Designing a minibinder against acireductone dioxygenase

The target is acireductone dioxygenase from Bradymonadales.

Target sequence: MAEIRIHGSDTVLSDPAKIKEFVVGYGLDYENWNIDKLHTEEAKNLKADSEQERILAVFADEIATLKERGGYQAADVISLSPDTPNLDELLAKFDKEHEHSEDEVRFVVDGRGVFTIHTPDDTIFDVEVHPGDLLVVPEGTWHWFDLCEDKTIKCIRIFTSKDGWVAEYRDA

Starting binder sequence: RVEVSRDGNKIKLRGENKNGVILYADLYFSDGIFRALVYDENGVELLHFQADISSFSLEEAYKYMDDYKDYLINEVFYVYLQ

Folding the sequences together gives this model.
Amino acid sequence: MAEIRIHGSDTVLSDPAKIKEFVVGYGLDYENWNIDKLHTEEAKNLKADSEQERILAVFADEIATLKERGGYQAADVISLSPDTPNLDELLAKFDKEHEHSEDEVRFVVDGRGVFTIHTPDDTIFDVEVHPGDLLVVPEGTWHWFDLCEDKTIKCIRIFTSKDGWVAEYRDA
Amino acid sequence: RVEVSRDGNKIKLRGENKNGVILYADLYFSDGIFRALVYDENGVELLHFQADISSFSLEEAYKYMDDYKDYLINEVFYVYLQ
């Protein structure tokens, strides 16, 4: 489950309903999908051309709802670990370049990470995300992403346009 | 340095830095879907991208694949292989 830490205060939110209410108030969105679906015998026995395709099949209903709501068009899967060469530079390129081009939809499959959000009213908060957490960060939202101390995440990035990665390329 | 090999609707990338670290990519489209996979020499996937391009003309599909290839070279390979 996700956790929110508000900068400049001792406030911590860990209840999913309160987390959703808080981020929705700033124009973001949050969902938690049942990650345990990935580990059922049915999910393990699904035939797919890749692990990513298997994951998409397991969450097909959730993805369909997201697609109807937000126009899901493209996705990629990023896997990072402590053994990834030049990890800090890779992380900086993958996340910072997205913050100005379109909504960012991130779903955590494994590991964990922290999104830091800087709102227009100068509130800054961390959103630590874990397996099953989905976070929507709207276009134009000042934010960045860091790994936790274990430096491990497997994350699906969902783009609302086929050109989502192009806008990142041009802003860099 | 990134080596580019093209065969019709497929592009393969291979990059290597001075320390012997190698990165590969396979890009292709088929049946209205564009796919790109980036992986290391042990087959560990760093990035797996797919997009529904069923509405694209063939010309648009090739353009899209070429643009994504340039993105991978400039924003992934360059950074990973510094």
């Amino acid at each position: 489950m996700a956790e929110i830490r508000i900068h400049g205060s001792d406030t911590v939110l860990s209840d999913p309903a309160k987390i959703k209410e808080f981020v929705v108030g700033y124009g973001l969105d949050y969902e938690n999908w049942n990650i345990d679906k990935l580990h059922t015998e049915e999910a393990k026995n699904l035939k797919a051309d890749s692990e990513q395709e298997r994951i998409l099949a397991v969450f097909a209903d959730e993805i369909a709802t997201l697609k109807e709501r937000g126009g899901y068009q493209a996705a990629d899967v990023i896997s990072l670990s402590p053994d990834t060469p030049n990890l800090d530079e890779l992380l900086a390129k993958f996340d910072k370049e997205h913050e100005h081009s379109e909504d960012e939809v991130r779903f955590v499959v494994d590991g964990r990470g922290v999104f830091t959000i800087h709102t227009p009213d100068d509130t800054i908060f961390d959103v630590e995300v874990h397996p099953g957490d989905l976070l929507v960060v709207p276009e134009g939202t000042w934010h960045w992403f860091d790994l936790c101390e274990d430096k491990t995440i497997k994350c699906i990035r969902i783009f609302t346009s086929k050109d989502g990665w192009v806008a990142e390329y041009r802003d860099a | 340095r990134v080596e580019v090999s093209r065969d019709g609707n497929k592009i393969k990338l291979r990059g290597e830095n001075k320390n012997g670290v190698i990165l590969y990519a396979d890009l292709y489209f088929s049946d209205g879907i564009f796919r790109a996979l980036v992986y290391d020499e042990n087959g560990v996937e760093l990035l797996h991208f797919q997009a529904d391009i069923s509405s694209f003309s063939l010309e648009e599909a090739y353009k899209y694949m070429d643009d994504y290839k340039d993105y991978l070279i400039n924003e992934v390979f360059y950074v990973y292989l510094q």

Every structure and binding outcome here is a computational prediction, and none has been measured.

Should we worry that mutating the binder's Leu47 to Asn will wreck binding?

Prediction: No, it seems to leave binding alone. On strand 5, Leu47 rests against target Ile78, whereas Asn hydrogen-bonds to target Asp76 and the Val77 backbone. Polar bonds may repay the lost hydrophobic contact. The starting design remains the baseline, our best so far.

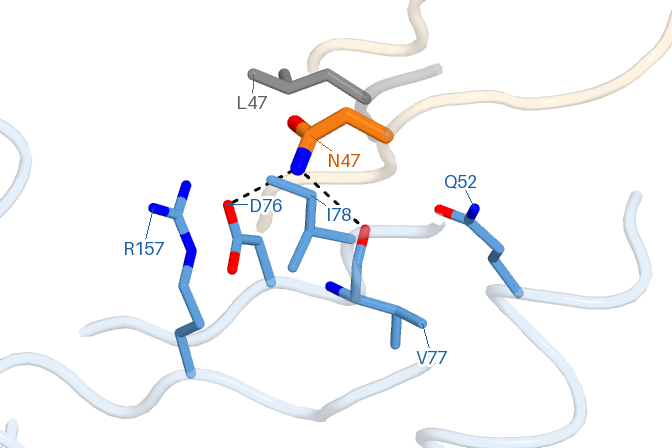
Leu47 to Asn, with the old side chain gray, the new one orange, and target residues including Asp76, Val77 and Ile78 blue. Throughout, dashed lines are the polar contacts of just the one model drawn; some don't hold up in repeat predictions, and the text doesn't count them.

Where does mutating Asn74 to Glu leave us relative to the baseline?

Prediction: Far above it. Neither side chain at this helix position touches the target steadily, so the effect may be indirect. Binder Asp67 gains a salt bridge to target Lys162 and binder Tyr71 meets target Val166, although other contacts disappear. Glu74 joins the baseline.

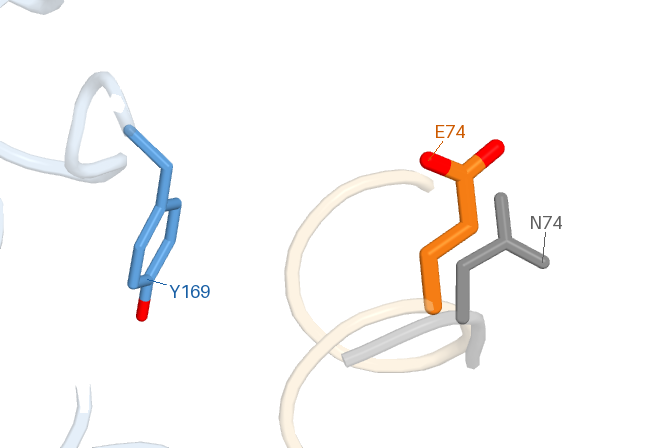
Asn74 to Glu, with target Tyr169.

Is binding increased, decreased or unchanged by His48 to Phe together with Phe49 to Leu?

Prediction: Increased. On strand 5, Phe48 gives up histidine's hydrogen bond to target Ser50 but spreads from target Gln52 onto Glu53 and Leu56. Leu49 keeps target Asp76 and Phe159 while releasing Ala74 and Trp165. A hydrophobic ring at 48 may suit the target's helix, though the mutations share the credit. Both carry forward.

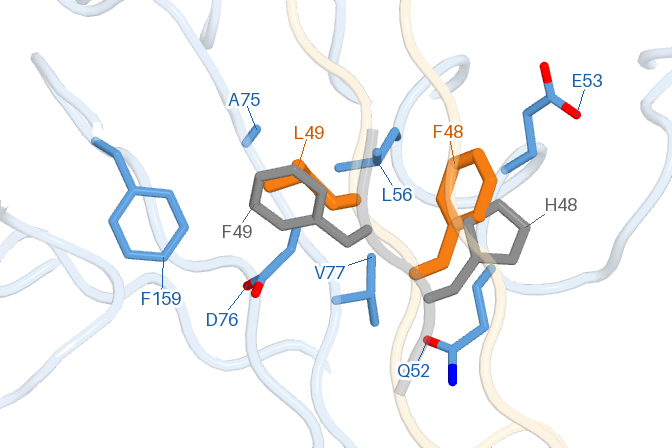
His48 to Phe and Phe49 to Leu, with target Gln52, Glu53, Leu56, Asp76 and Phe159.

Suppose we mutate Arg35 to Tyr. What happens to binding?

Prediction: Binding decreases. Arg35, on strand 4, forms a salt bridge with target Glu53, which the neutral tyrosine only grazes. Losing that charge pair is the likely cost, and arginine stays.

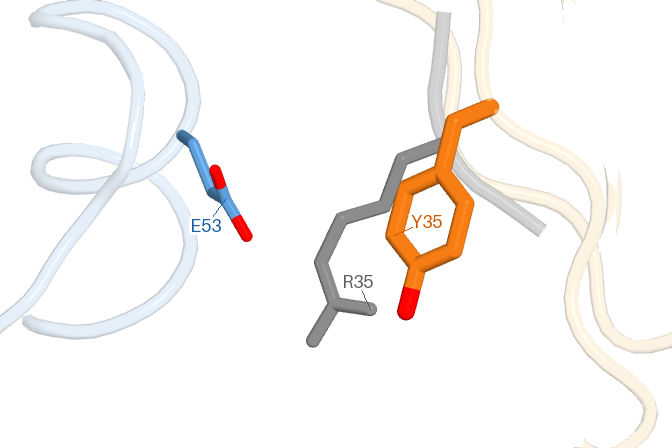
Arg35 to Tyr, with target Glu53.

What do Ala51 to Ser and Tyr68 to Gln do to the interaction?

Prediction: They loosen it. Ala51, on strand 5, sits against target Ala74, and Tyr68, on the helix, against target Trp165. Their polar replacements hardly reach these partners, suggesting a loss of useful nonpolar packing. Neither is kept.

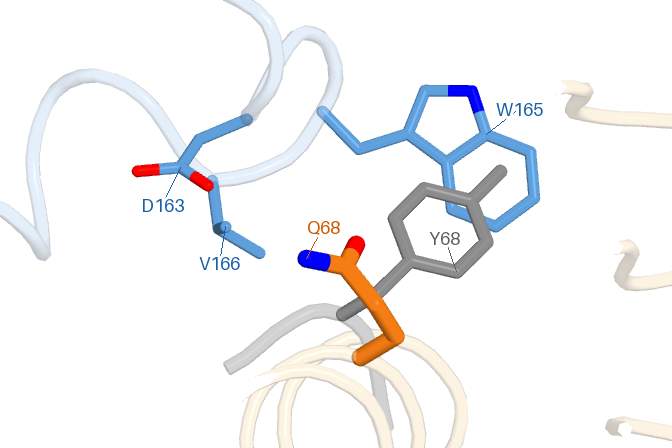
Tyr68 to Gln, with target Asp163, Trp165 and Val166.

Is there reason to fear that Lys63 to Glu will harm binding?

Prediction: No, binding looks about the same. On the helix, Lys63 lies near another positive charge, target Lys162. Glutamate removes that apparent repulsion but finds no lasting partner, and the baseline stands.

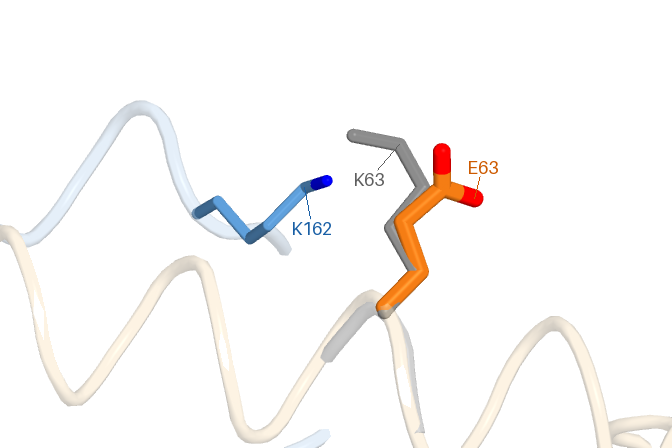
Lys63 to Glu, with target Lys162.

Where does a variant with Leu47 to Phe and Phe48 to Tyr land against the baseline?

Prediction: Below it. Phe47 keeps target Ile78 and trades Asp76 for Phe94, while Tyr48 retains the old ring's partners. Nearby, binder Leu49 loses target Phe159 and binder Ala51 loses target Ala74. The extra bulk may unsettle the strand, and the pair is dropped.

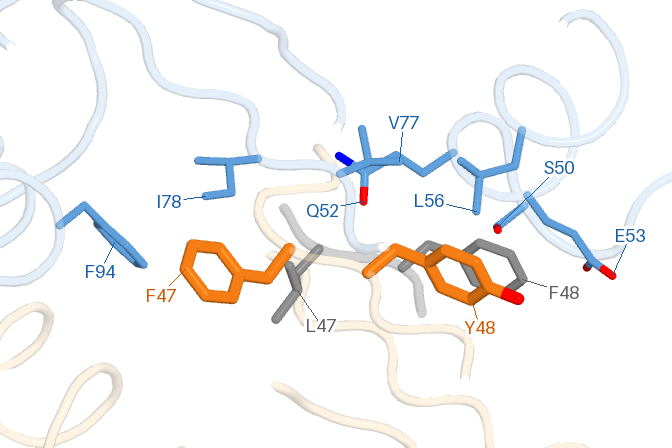
Leu47 to Phe and Phe48 to Tyr, with target Gln52, Glu53, Leu56, Ile78 and Phe94.

How would you classify binding after Leu47 to Phe with Asp52 to Glu?

Prediction: Greatly decreased. Phe47 again exchanges target Asp76 for Phe94. Along the strand, Glu52 keeps the backbone pairing with target Gln73 but loses aspartate's additional hydrogen bond there. Binder Asp67 also loses its salt bridge to target Lys162. Either mutation could be responsible, and neither stays.

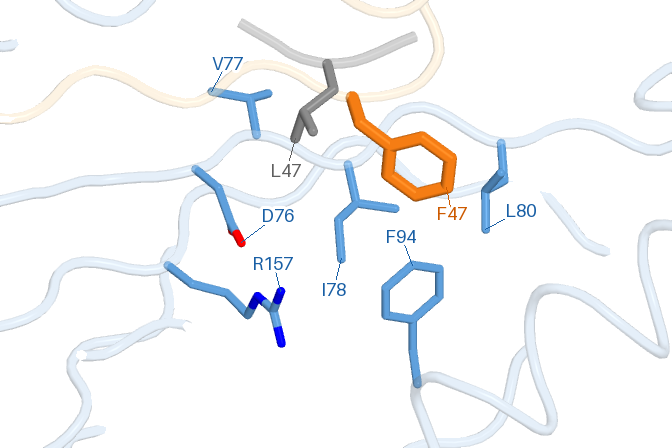
Leu47 to Phe, with target Asp76, Ile78 and Phe94.

If this round introduces Phe48 to Leu and Leu49 to Tyr, what becomes of binding?

Prediction: It falls. Leu48 no longer reaches target Leu56. Tyr49 adds target Ala74 and Trp165, hydrogen-bonding to the latter, but binder Leu47 comes away from target Asp76 and Ile78. The gains apparently cannot cover the losses, so the baseline holds.

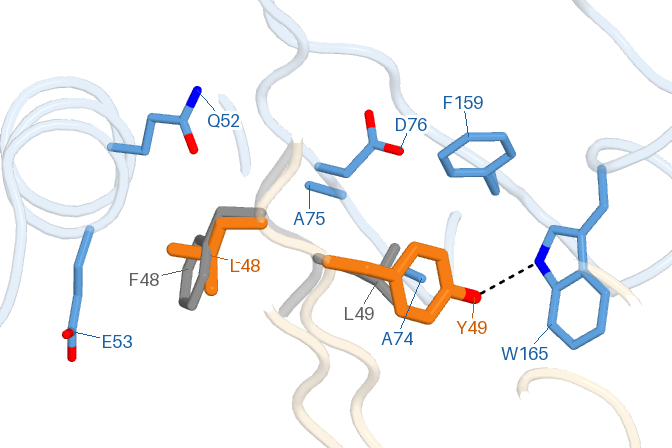
Phe48 to Leu and Leu49 to Tyr, with target Gln52, Glu53, Ala74, Phe159 and Trp165.

How do Ser30 to Glu and Leu49 to Phe affect the interaction?

Prediction: It holds about steady. Position 30, on strand 3, has no stable target contact either way. Phe49 regains target Ala74 and Trp165 as binder Leu47 loses its packing. The baseline is unchanged, and the tie hints that Phe48 drove the earlier paired gain.

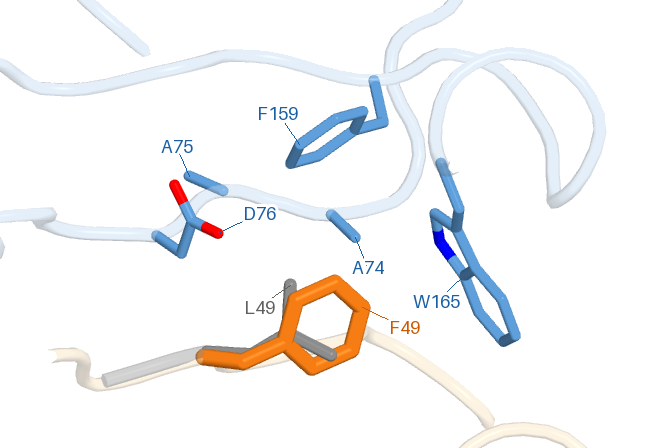
Leu49 to Phe, with target Ala74, Asp76, Phe159 and Trp165.

Should Phe56 to Asn with Tyr64 to Phe worry us?

Prediction: Yes, binding is expected to worsen. In a loop, Phe56 only brushes target Gln73, and Asn makes no steady contact. On the helix, Phe64 keeps target Trp165 but loses Lys162. Tyrosine's hydroxyl may matter, though this round cannot isolate it. Both mutations are discarded.

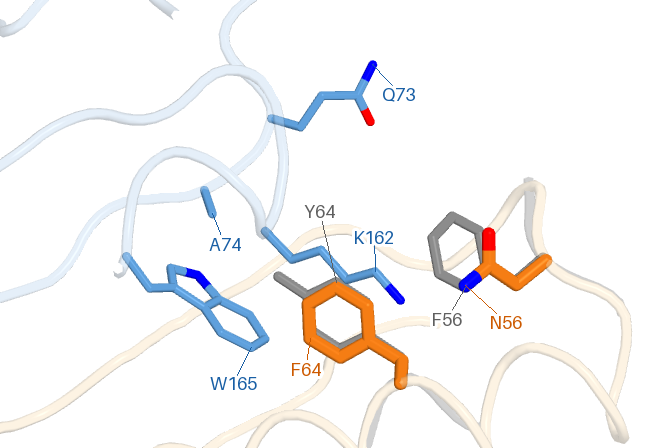
Phe56 to Asn and Tyr64 to Phe, with target Gln73, Ala74, Lys162 and Trp165.

Where do Phe48 to Leu and Ala51 to Val place the design relative to the baseline?

Prediction: Far below it. Leu48 again misses target Leu56, and position 51 shifts from target Ala74 to Lys162. Binder Asp52 loses its backbone pairing with target Gln73, so the branched valine may be crowding this end of the strand. Neither carries forward.

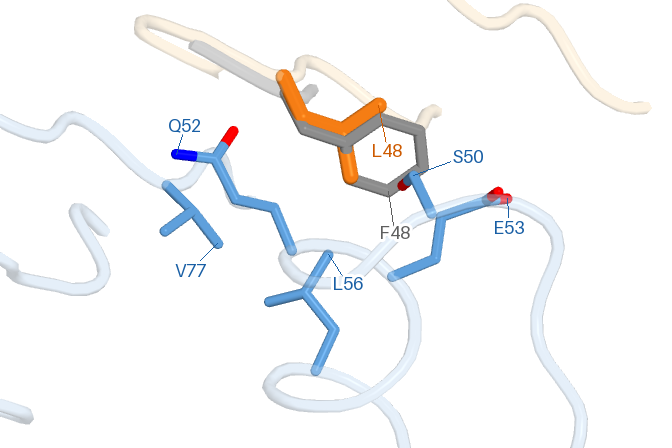
Phe48 to Leu, with target Gln52, Glu53 and Leu56.

Does binding rise, fall or stay level with Arg35 to Phe and Glu75 to Asp?

Prediction: It falls. Phe35 cannot form arginine's salt bridge with target Glu53. On the helix, the shorter Asp75 preserves the bridge to target Lys93 but loses Val166. The earlier tyrosine result makes position 35 the likelier cause. We keep the baseline.

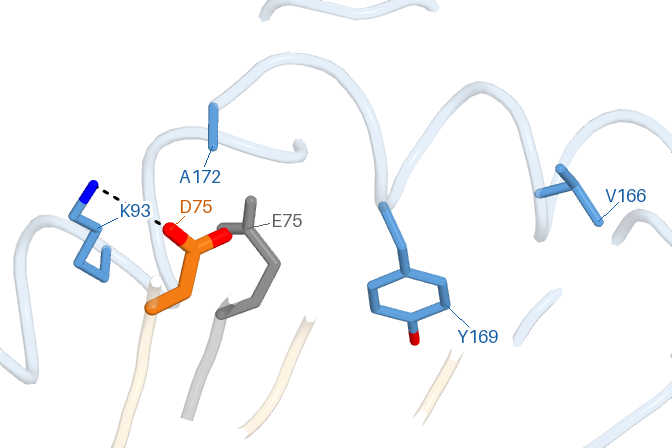
Glu75 to Asp, with target Lys93 and Val166.

Say we introduce Leu46 to Lys and Phe48 to Ala. What happens to binding?

Prediction: It decreases sharply. These strand positions keep their backbone bonds to target Ser79 and Val77, but Ala48 is too short for target Glu53 and Leu56. The missing ring is a plausible cause, though lysine may contribute. Both are set aside.

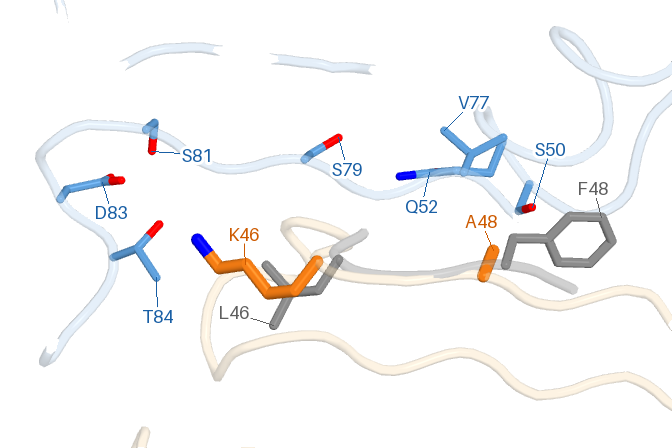
Leu46 to Lys and Phe48 to Ala, with target Gln52, Val77 and Ser79.

What does Leu49 to Trp do to the interaction?

Prediction: It loosens it. Tryptophan keeps leucine's partners and adds target Ala74, Gly164 and Trp165. However, binder Ala51 loses target Ala74, and binder Asp52 its backbone pairing with target Gln73. The large indole may displace the strand's end, and leucine stays.

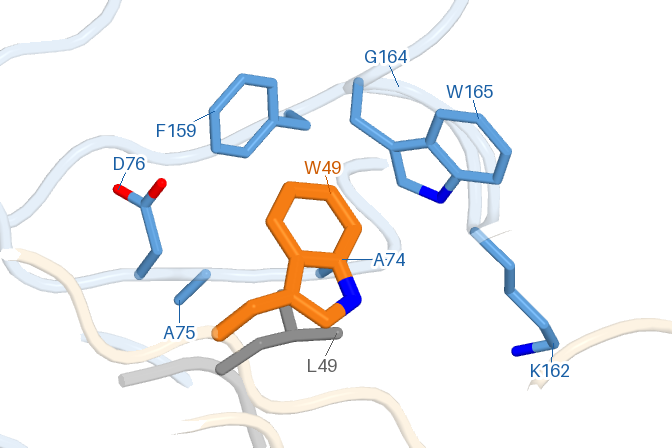
Leu49 to Trp, with target Ala74, Asp76, Phe159, Gly164 and Trp165.

Need we be concerned about Phe48 to Met with Tyr68 to Asp?

Prediction: Yes, modelled binding weakens. Met48 touches the same residues as phenylalanine, but position 68 leaves target Trp165 for Val166, and strand contacts with target Phe159, Ala74 and Gln73 are lost. A short, charged side chain probably replaces the ring poorly, although methionine may share the blame. The baseline stands.

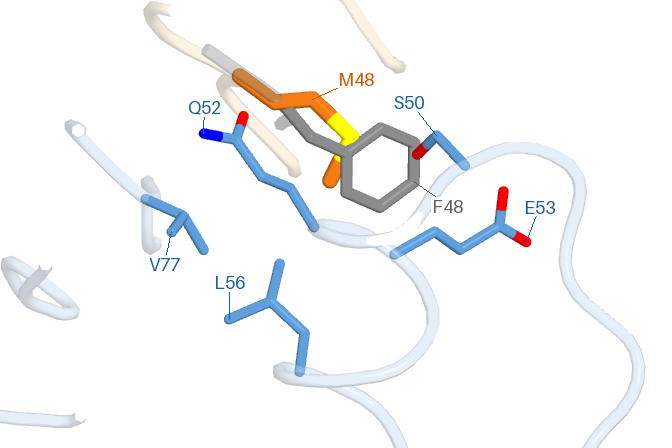
Phe48 to Met, with target Gln52, Glu53 and Leu56.

The best design overall carries His48 to Phe, Phe49 to Leu and Asn74 to Glu. It is predicted to bind far better than the start, with a confidently modelled interface.

Final sequence: RVEVSRDGNKIKLRGENKNGVILYADLYFSDGIFRALVYDENGVELLFLQADISSFSLEEAYKYMDDYKDYLIEEVFYVYLQ

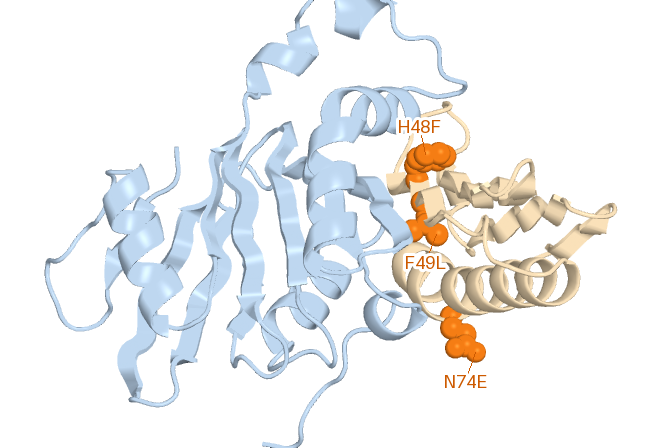
The final complex, with the target pale blue, the binder pale orange and the mutated side chains as orange spheres.

What, then, does this target want? The predictions favor a binder strand whose backbone at 46, 48, 50 and 52 pairs with target Ser79, Val77, Ala75 and Gln73. Along it, they favor phenylalanine at 48 reaching target Leu56, leucine or phenylalanine at 49 against target Phe159, and a small alanine at 51. Position 47 tolerates leucine or asparagine.

Around that strand, they favor binder Arg35 opposite target Glu53, tyrosines at 64 and 68 against target Trp165, and acidic side chains at 67 and 75 facing target Lys162 and Lys93. Binder Glu74 brings the largest predicted gain, which no direct contact explains.

They disfavor an uncharged ring at 35 and tryptophan at 49. On the less certain evidence of paired mutations, they also disfavor added bulk at 47 or 51 and replacing Phe48, Tyr64 or Tyr68. Extra side-chain contacts seem to be a poor trade when the strand's backbone pairing suffers.